# Mutating a minibinder against PaaY

The target is the phenylacetic acid degradation protein PaaY from Thermaceae.

Target sequence: MAVYRLDEHTPRIHPTAFVAPNAVVVGQAEIAENASVWFGAVVPPGMEIPDGMLAIGIPAKVRGPVEPPRNAEHYVALSRRYLAHLAPIAPLGRYQLTLRGQDALNPFSDLHLQLKRSEAEALTALRSVAEGRAADISTEMLQTLLREGLIRAV

Starting minibinder: SSEDEEENEEIYNEALAGMLSQLRQLAEANGWSEEKFQRNARFIRRKYAKAYRSTGGDINAALGKMHKLMMALFALVRGEISREEFEEVARQV

Computed backbone of the complex, before any changes:
């Protein structure tokens, strides 16, 4: 979620409320107990979302009651972590080597020799992907392999 | 009434757009191919239509079901639940 202070006013969001990760909440907005702010909604300054109500849209409108998720505190914590740490998330699905990634595993290529000297852990990880064991690789390493063009998601 | 049906359609479309926009952000953050994004988008559309039908056109109830599904999807992508746990949530939708 994106929470914006307007001047010296910050939103008041009850701990049991759900605010979607891509929602925007601005200024003196108040989001009450068990209220929900839908995906993509923009809650303008001064809007109040009552207990148990769902707000949707741009600008957000109250659309009626909704049963909140059973573990609202968990979802609030997850939303805060997502926004505070835009850390790489392990991509869903499978990976395969690109042509560049395959060349990196060729022990006589310049790329292989370069990686062996400077990033030997990347070669180990790349072999794991080639062998279908991407689950053994940290999220950070998978993102590195993706950024360097050595693997792609399938 | 026809006015209620038009309001439901508007809410339906706004809510879908929000979910797909969120899915696009997730896809970009995780390096998904366009094909992988579209597979997941079709999955969300199918489950939403099923949720809407299964609740007899009660848009708020359908949105409640989709809320749980979207949060399970985020938890799956972040590695906080297994694929089996995700599929259990998806079956209830």
């Amino acid at each position: 979620m994106a929470v914006y202070r307007l001047d010296e006013h910050t939103p008041r969001i009850h701990p049991t409320a759900f605010v979607a990760p891509n929602a925007v909440v601005v200024g003196q907005a108040e989001i009450a107990e068990n209220a929900s702010v839908w995906f993509g909604a923009v809650v303008p300054p001064g809007m109040e979302i009552p207990d148990g109500m769902l707000a949707i849209g741009i600008p957000a409108k109250v659309r009626g009651p909704v049963e909140p998720p059973r573990n609202a505190e968990h979802y609030v914590a997850l939303s805060r972590r997502y926004l505070a740490h835009l850390a790489p998330i392990a991509p869903l699905g499978r990976y395969q080597l690109t042509l560049r990634g395959q060349d990196a595993l060729n022990p006589f290529s310049d790329l292989h020799l370069q990686l062996k000297r400077s990033e030997a852990e990347a070669l180990t990880a790349l072999r794991s992907v080639a062998e279908g064991r991407a689950a053994d690789i940290s999220t950070e390493m998978l993102q590195t392999l993706l950024r360097e063009g050595l693997i792609r998601a399938v | 009434s026809s006015e209620d049906e038009e309001e439901n359609e508007e809410i339906y479309n706004e809510a879908l757009a929000g979910m797909l926009s969120q899915l696009r952000q997730l896809a970009e953050a995780n390096g998904w191919s366009e094909e992988k994004f579209q597979r997941n988008a079709r999955f969300i559309r199918r489950k939403y239509a099923k949720a809407y039908r299964s609740t007899g056109g009660d848009i708020n109830a359908a949105l409640g079901k989709m809320h749980k599904l979207m949060m399970a999807l985020f938890a799956l992508v972040r590695g906080e639940i297994s694929r089996e746990e995700f599929e259990e949530v998806a079956r209830q939708v």

Every structure and binding outcome here is a prediction from a modelled interface, not a measurement.

## Helices 1 and 3 around the target's Trp38

How do leucine 63 to arginine and methionine 71 to aspartate affect complex formation?

Prediction: It is strongly disfavoured relative to the starting design, our reference, and no reliable pose emerges. Binder Leu63 normally rests on the target's Trp38 and Leu54, and binder Met71 on its Phe18 and Tyr75. Charges probably suit these greasy surfaces poorly.

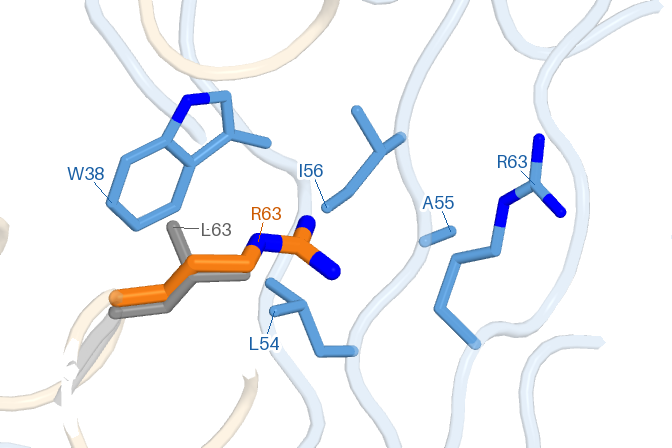
Leucine 63 to arginine, overlaid on the earlier pose near target Trp38 and Leu54, with the old side chain gray, the new one orange and the target's residues blue. The close-ups each come from a single predicted structure, whose polar contacts are dashed; the description keeps to bonds found in a majority of the models.

In what direction, if any, do methionine 66 to isoleucine and methionine 71 to leucine move binding?

Prediction: It stays about level. Binder Ile66 settles against target Trp38, which methionine only grazes, while binder Leu71 keeps target Phe18 and trades Tyr75 for Pro69. The pose shifts and binder Phe74 leaves target Phe39, so gains and losses may cancel.

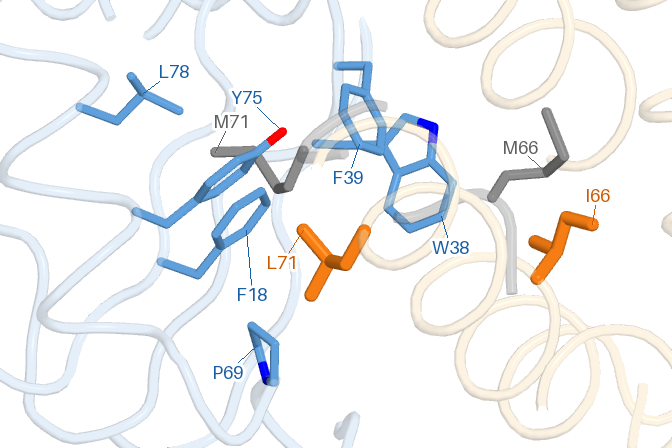
Methionine 66 to isoleucine and methionine 71 to leucine, with target Phe18, Trp38 and Pro69.

Does a design with glutamine 22 to alanine, glutamine 25 to arginine, asparagine 30 to proline and methionine 66 to proline retain, exceed or fall short of the reference's binding?

Prediction: It falls far short, with no dependable pose. Alanine cannot reproduce binder Gln22's packing on target Pro21, Asn22 and Phe39, or its side-chain hydrogen bond. The prolines may also distort both helices.

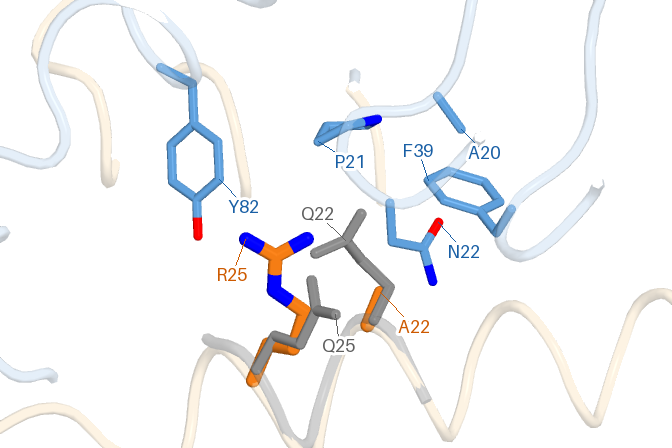
Glutamine 22 to alanine and glutamine 25 to arginine, overlaid on the earlier pose near target Pro21, Asn22 and Phe39.

Is there any binding benefit from glutamate 14 to aspartate with glycine 18 to leucine?

Prediction: None; the pair is a major liability and leaves the pose uncertain. Binder Glu14 forms a salt bridge with target Arg63, which shorter aspartate may struggle to reach. Binder Gly18 hydrogen-bonds through its backbone to target Asn22, an approach leucine could obstruct.

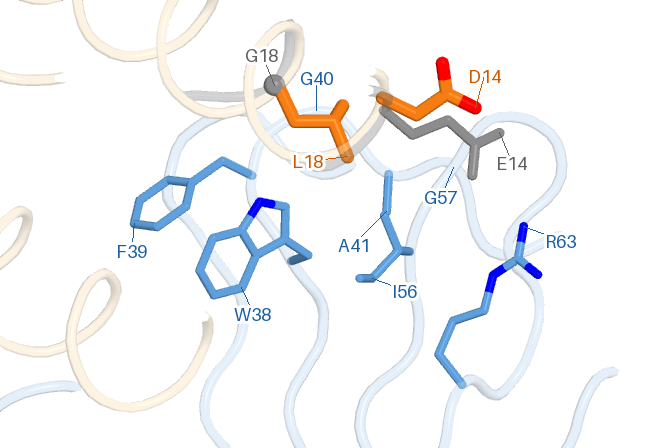
Glutamate 14 to aspartate and glycine 18 to leucine, overlaid on the earlier pose near target Trp38, Phe39 and Arg63.

Do glycine 18 to asparagine and asparagine 30 to methionine push affinity up or down?

Prediction: Sharply down, with no convincing pose. Even a modest polar side chain may crowd binder position 18, and methionine cannot make binder Asn30's hydrogen bond to the backbone of target Ile89.

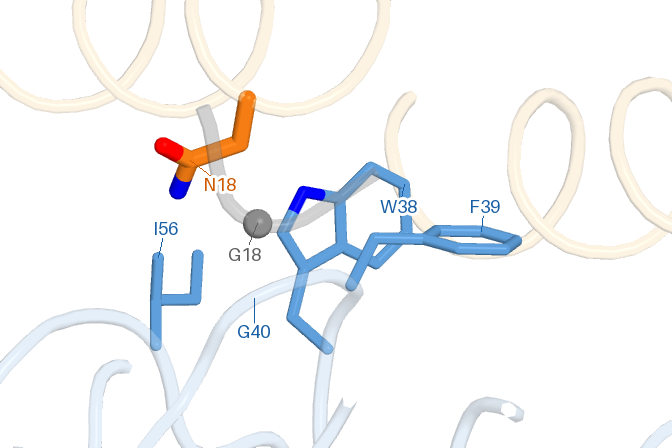
Glycine 18 to asparagine, with target Trp38, Phe39 and Gly40.

What happens to complex formation with glycine 18 to methionine and leucine 63 to isoleucine?

Prediction: It is heavily disfavoured, and the pose is unresolved. Isoleucine keeps a hydrophobic group for the target's Trp38 and Leu54, so bulk at binder position 18 is the likelier problem, though the different branching could matter.

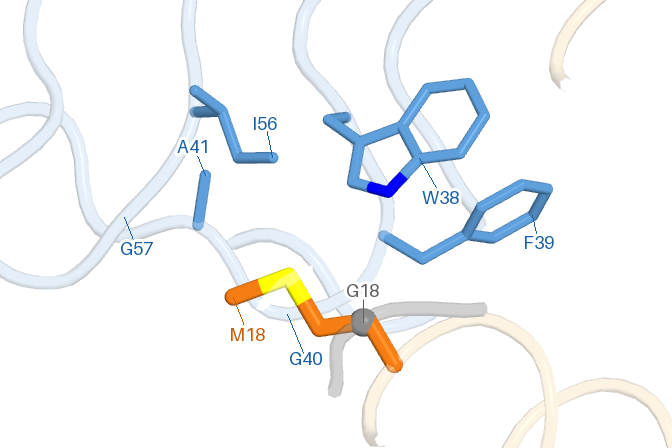
Glycine 18 to methionine, with target Trp38, Phe39 and Ile56.

## The target's Phe39 and the surrounding rim

Which way, if any, do phenylalanine 74 to tyrosine and arginine 83 to tryptophan move binding?

Prediction: It barely moves. Binder Tyr74 keeps target Pro21 but loses Phe39, and binder Trp83 finds no lasting partner. In the shifted pose, the binder's His67 and Met71 reach target Phe39 as its Met19 lets go, perhaps compensating.

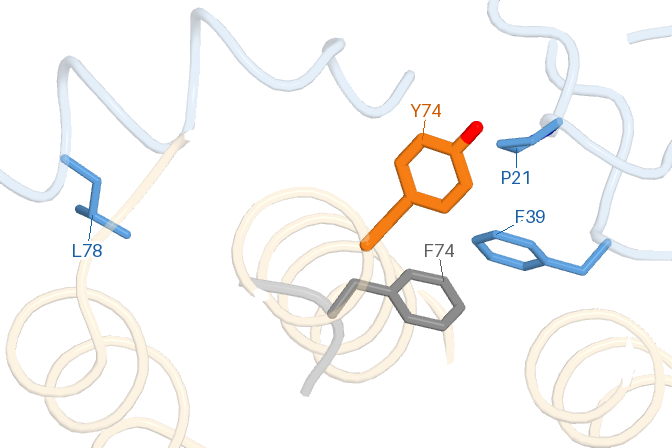
Phenylalanine 74 to tyrosine, with target Pro21, Phe39 and Leu78.

How does binding compare with the reference after alanine 15 to leucine, glutamine 22 to asparagine, arginine 78 to leucine and glutamate 80 to isoleucine?

Prediction: It falls well short, without a trustworthy pose. Binder Ala15 touches target Trp38 and hydrogen-bonds to it through the backbone, so leucine may not fit. Shortening binder Gln22 could also cost contacts, but neither mutation is isolated.

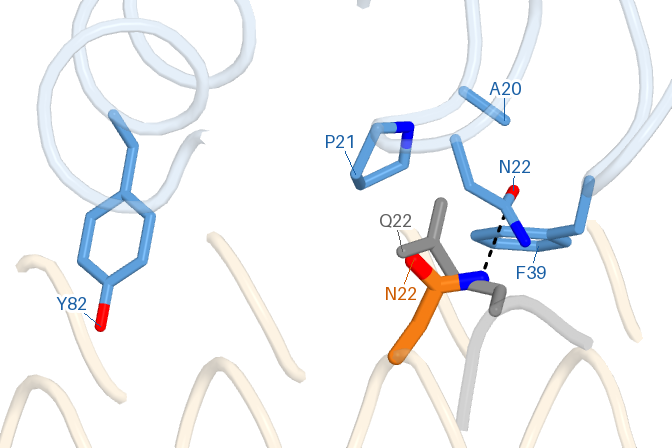
Glutamine 22 to asparagine, with target Pro21, Asn22 and Phe39.

Does binding gain anything from glutamine 25 to histidine with histidine 67 to aspartate?

Prediction: No, it weakens, and the pose is doubtful. Binder Gln25 only brushes target Asn22, whereas binder His67 nestles among target Phe18, Trp38 and Pro69. A short acid plausibly fills that space badly.

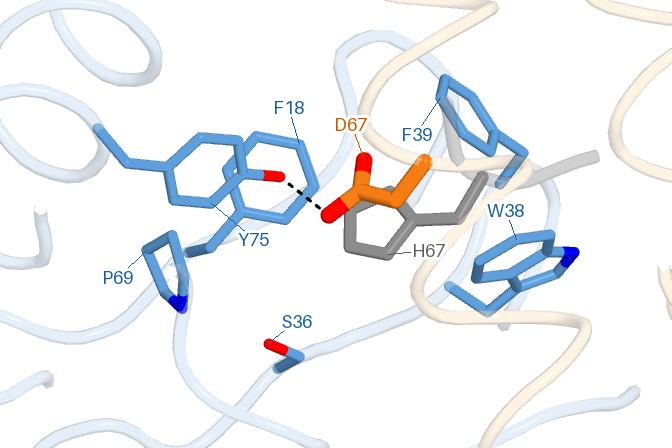
Histidine 67 to aspartate, with target Phe18, Trp38 and Pro69.

Would affinity rise or fall with asparagine 30 to methionine and methionine 66 to phenylalanine?

Prediction: It falls, and no firm pose appears. Binder Asn30's hydrogen bond to target Ile89 is again removed, and a rigid ring at binder position 66 might crowd target Trp38. Either could be responsible.

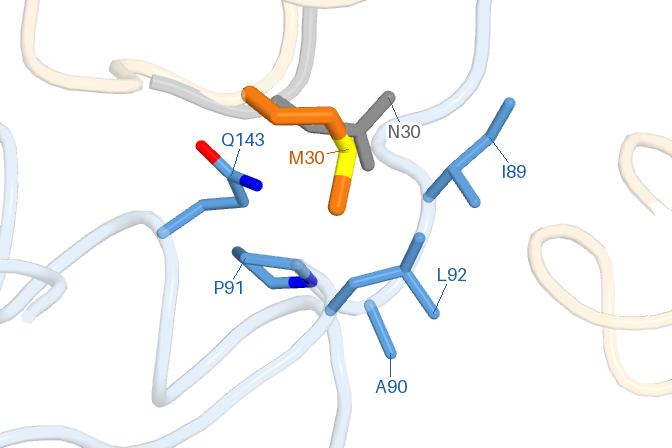
Asparagine 30 to methionine, overlaid on the earlier pose near target Ile89 and Leu92.

What do methionine 71 to phenylalanine and arginine 78 to leucine do to complex formation?

Prediction: They leave it essentially unaffected. As the pose shifts, binder Phe71 keeps target Tyr75 and swaps Phe18 for Pro21 and Phe39. Binder Arg78 sits unfavourably near target Arg81; its replacement lies against the target's Leu78, Tyr82 and His85. The contacts don't explain why this brings no gain.

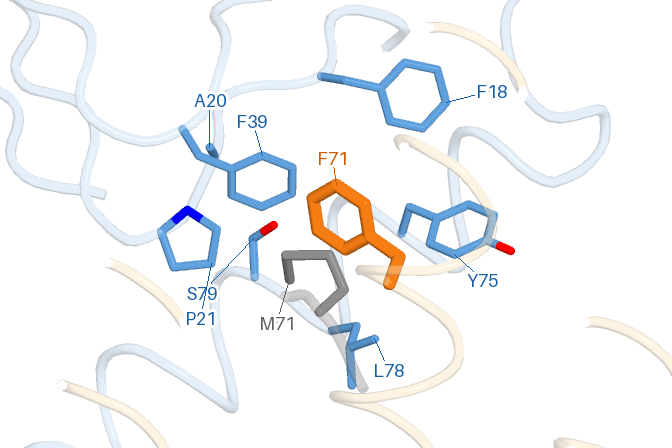
Methionine 71 to phenylalanine, with target Phe18, Pro21, Phe39 and Tyr75.

Where do glycine 18 to lysine and alanine 29 to asparagine take binding?

Prediction: Steeply downward, with no credible pose. Binder Ala29 has no stable target contact to lose, so suspicion falls on replacing binder Gly18, probably for lack of room.

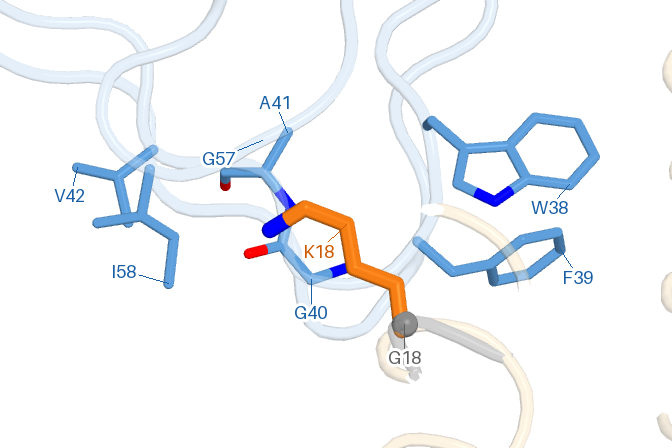
Glycine 18 to lysine, overlaid on the earlier pose near target Trp38, Phe39 and Gly40.

Does glutamine 22 to phenylalanine with glycine 64 to serine match, exceed or trail the reference's binding?

Prediction: It exceeds it, and this design becomes the reference. Binder Phe22 gives up glutamine's hydrogen bond but still covers target Pro21, Asn22 and Phe39, a surface that should suit a ring. Binder Ser64 adds a hydrogen bond to the backbone of target Glu67, which glycine does not touch. The pose shifts too, so the credit cannot be divided.

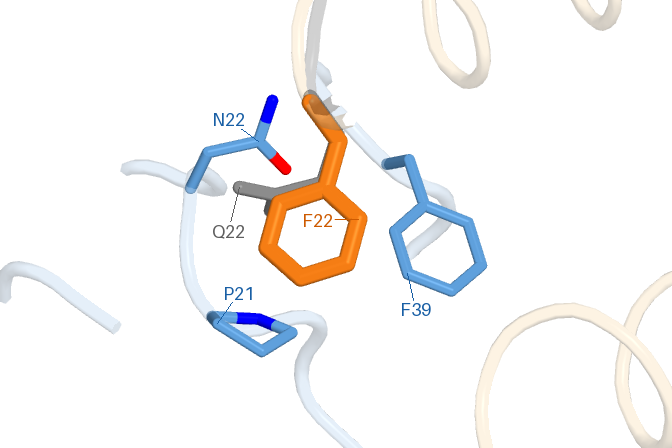
Glutamine 22 to phenylalanine, with the old binder overlaid on the new pose beside target Pro21, Asn22 and Phe39.

## Helix 3 and the following loop, from the target's Leu54 to Tyr82

Do histidine 67 to arginine and arginine 78 to valine offer any binding benefit?

Prediction: Yes, a large one, and both carry into the new reference. Binder Arg67 preserves histidine's packing on target Phe18, Trp38 and Pro69 while adding hydrogen bonds to target Ser36 and the Glu67 backbone. Its long stem and polar tip seem suited to this mixed site. Binder Val78 keeps target Leu78 and adds Tyr82, which also gains a hydrogen bond from binder Asn30 in the shifted pose.

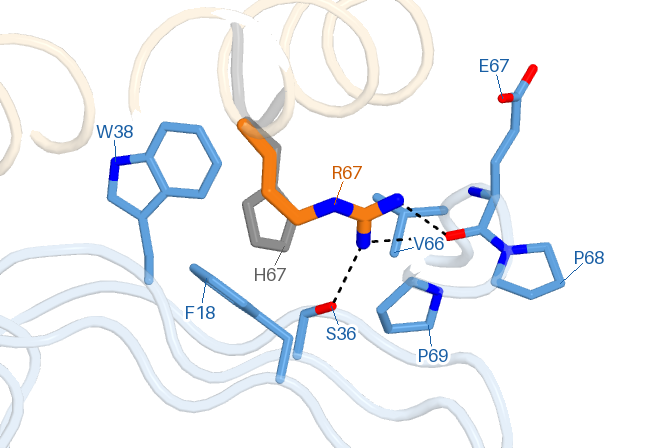
Histidine 67 to arginine, with the old binder overlaid on the new pose beside target Phe18, Ser36, Trp38 and Glu67.

Is affinity pushed up or down by alanine 29 to glycine and glutamate 80 to glutamine?

Prediction: Neither, it seems, so the reference stands. Binder Ala29 now touches target Tyr82 and Leu86, while glycine only skims Tyr82. Binder Gln80 rests on target Leu78 as glutamate does. These edge contacts appear forgiving.

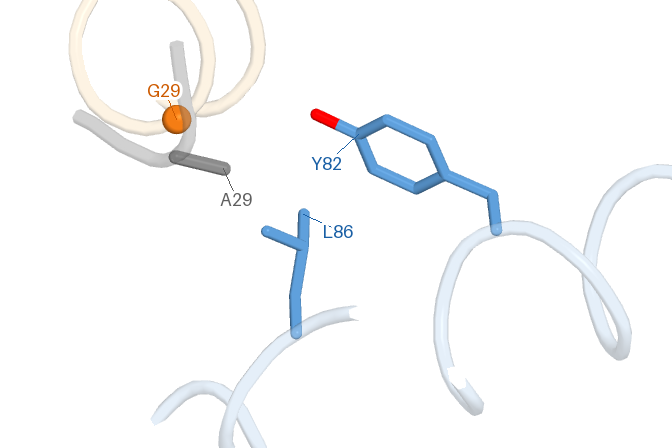
Alanine 29 to glycine, with target Tyr82 and Leu86.

How does complex formation respond to asparagine 60 to isoleucine, alanine 75 to glutamine, valine 78 to aspartate and glutamate 80 to aspartate?

Prediction: It is favoured, and all four join the reference. Binder Ile60 exchanges asparagine's hydrogen bond to the target's Arg63 backbone for packing on target Leu54, Arg63 and Val66. The binder's Gln75 and Asp80 both form new hydrogen bonds to target Tyr75. Together these may outweigh what the shifted pose loses, including binder Val78's packing and the hydrogen bonds from binder Asn30 and Ser64.

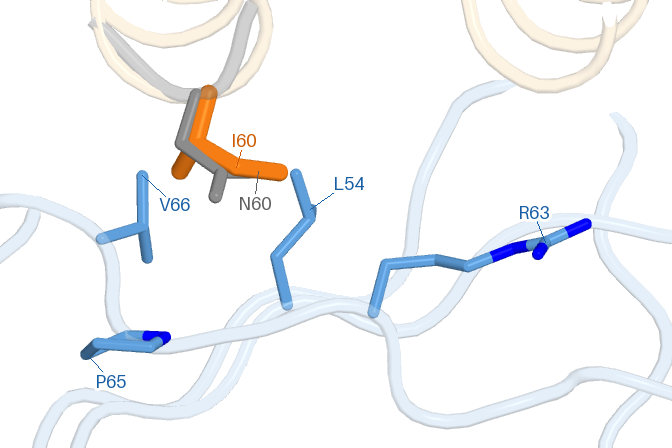
Asparagine 60 to isoleucine, with the old binder overlaid on the new pose beside target Leu54, Arg63 and Val66.

In which direction, if any, do isoleucine 60 to methionine, lysine 68 to proline, methionine 70 to phenylalanine and phenylalanine 74 to leucine send binding?

Prediction: Far downward, so none is kept. Binder Met60 retains isoleucine's partners, binder Phe70 still meets target Phe39, and binder Leu74 still meets target Pro21. Binder Gln75 stops packing on target Tyr75, but contacts explain little of the drop. Proline may disrupt helix 3.

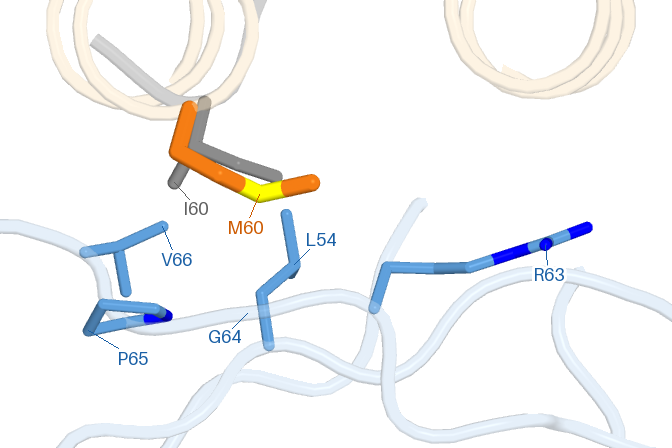
Isoleucine 60 to methionine, with target Leu54, Arg63 and Val66.

## The whole interface

The best design combines Phe22, Ile60, Ser64, Arg67, Gln75, Asp78 and Asp80. It is predicted to bind far better than the start, with a confidently modelled interface.

Final sequence: SSEDEEENEEIYNEALAGMLSFLRQLAEANGWSEEKFQRNARFIRRKYAKAYRSTGGDIIAALSKMRKLMMALFQLVDGDISREEFEEVARQV

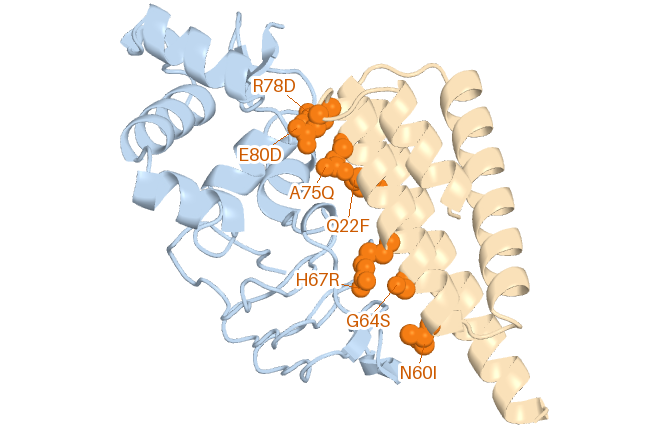
The final complex, with the target pale blue, the binder pale orange and side chains that differ from the start as orange spheres.

What does PaaY want from a binder? The predictions favor hydrophobic cover for its Trp38, Phe39, Pro21 and Leu54, supplied by binder Met19, Phe22, Ile60, Leu63, Met70, Met71 and Phe74. Binder positions 71 and 74 tolerate some similar replacements. Where helix 1 approaches closely, the small Ala15 and Gly18 are favored.

Around that core, the predictions favor binder Glu10 and Glu14 opposite target Arg63, and hydrogen-bonding side chains at binder positions 75 and 80 for target Tyr75. Arginine suits binder position 67, where it combines packing, hydrogen bonds and a salt bridge to target Glu73.

They disfavor designs with any tested side chain at binder position 18, prolines in the helices, aspartate at 67, or charges at 63 and 71. Because the mutations always come in groups, each of these preferences is an inference.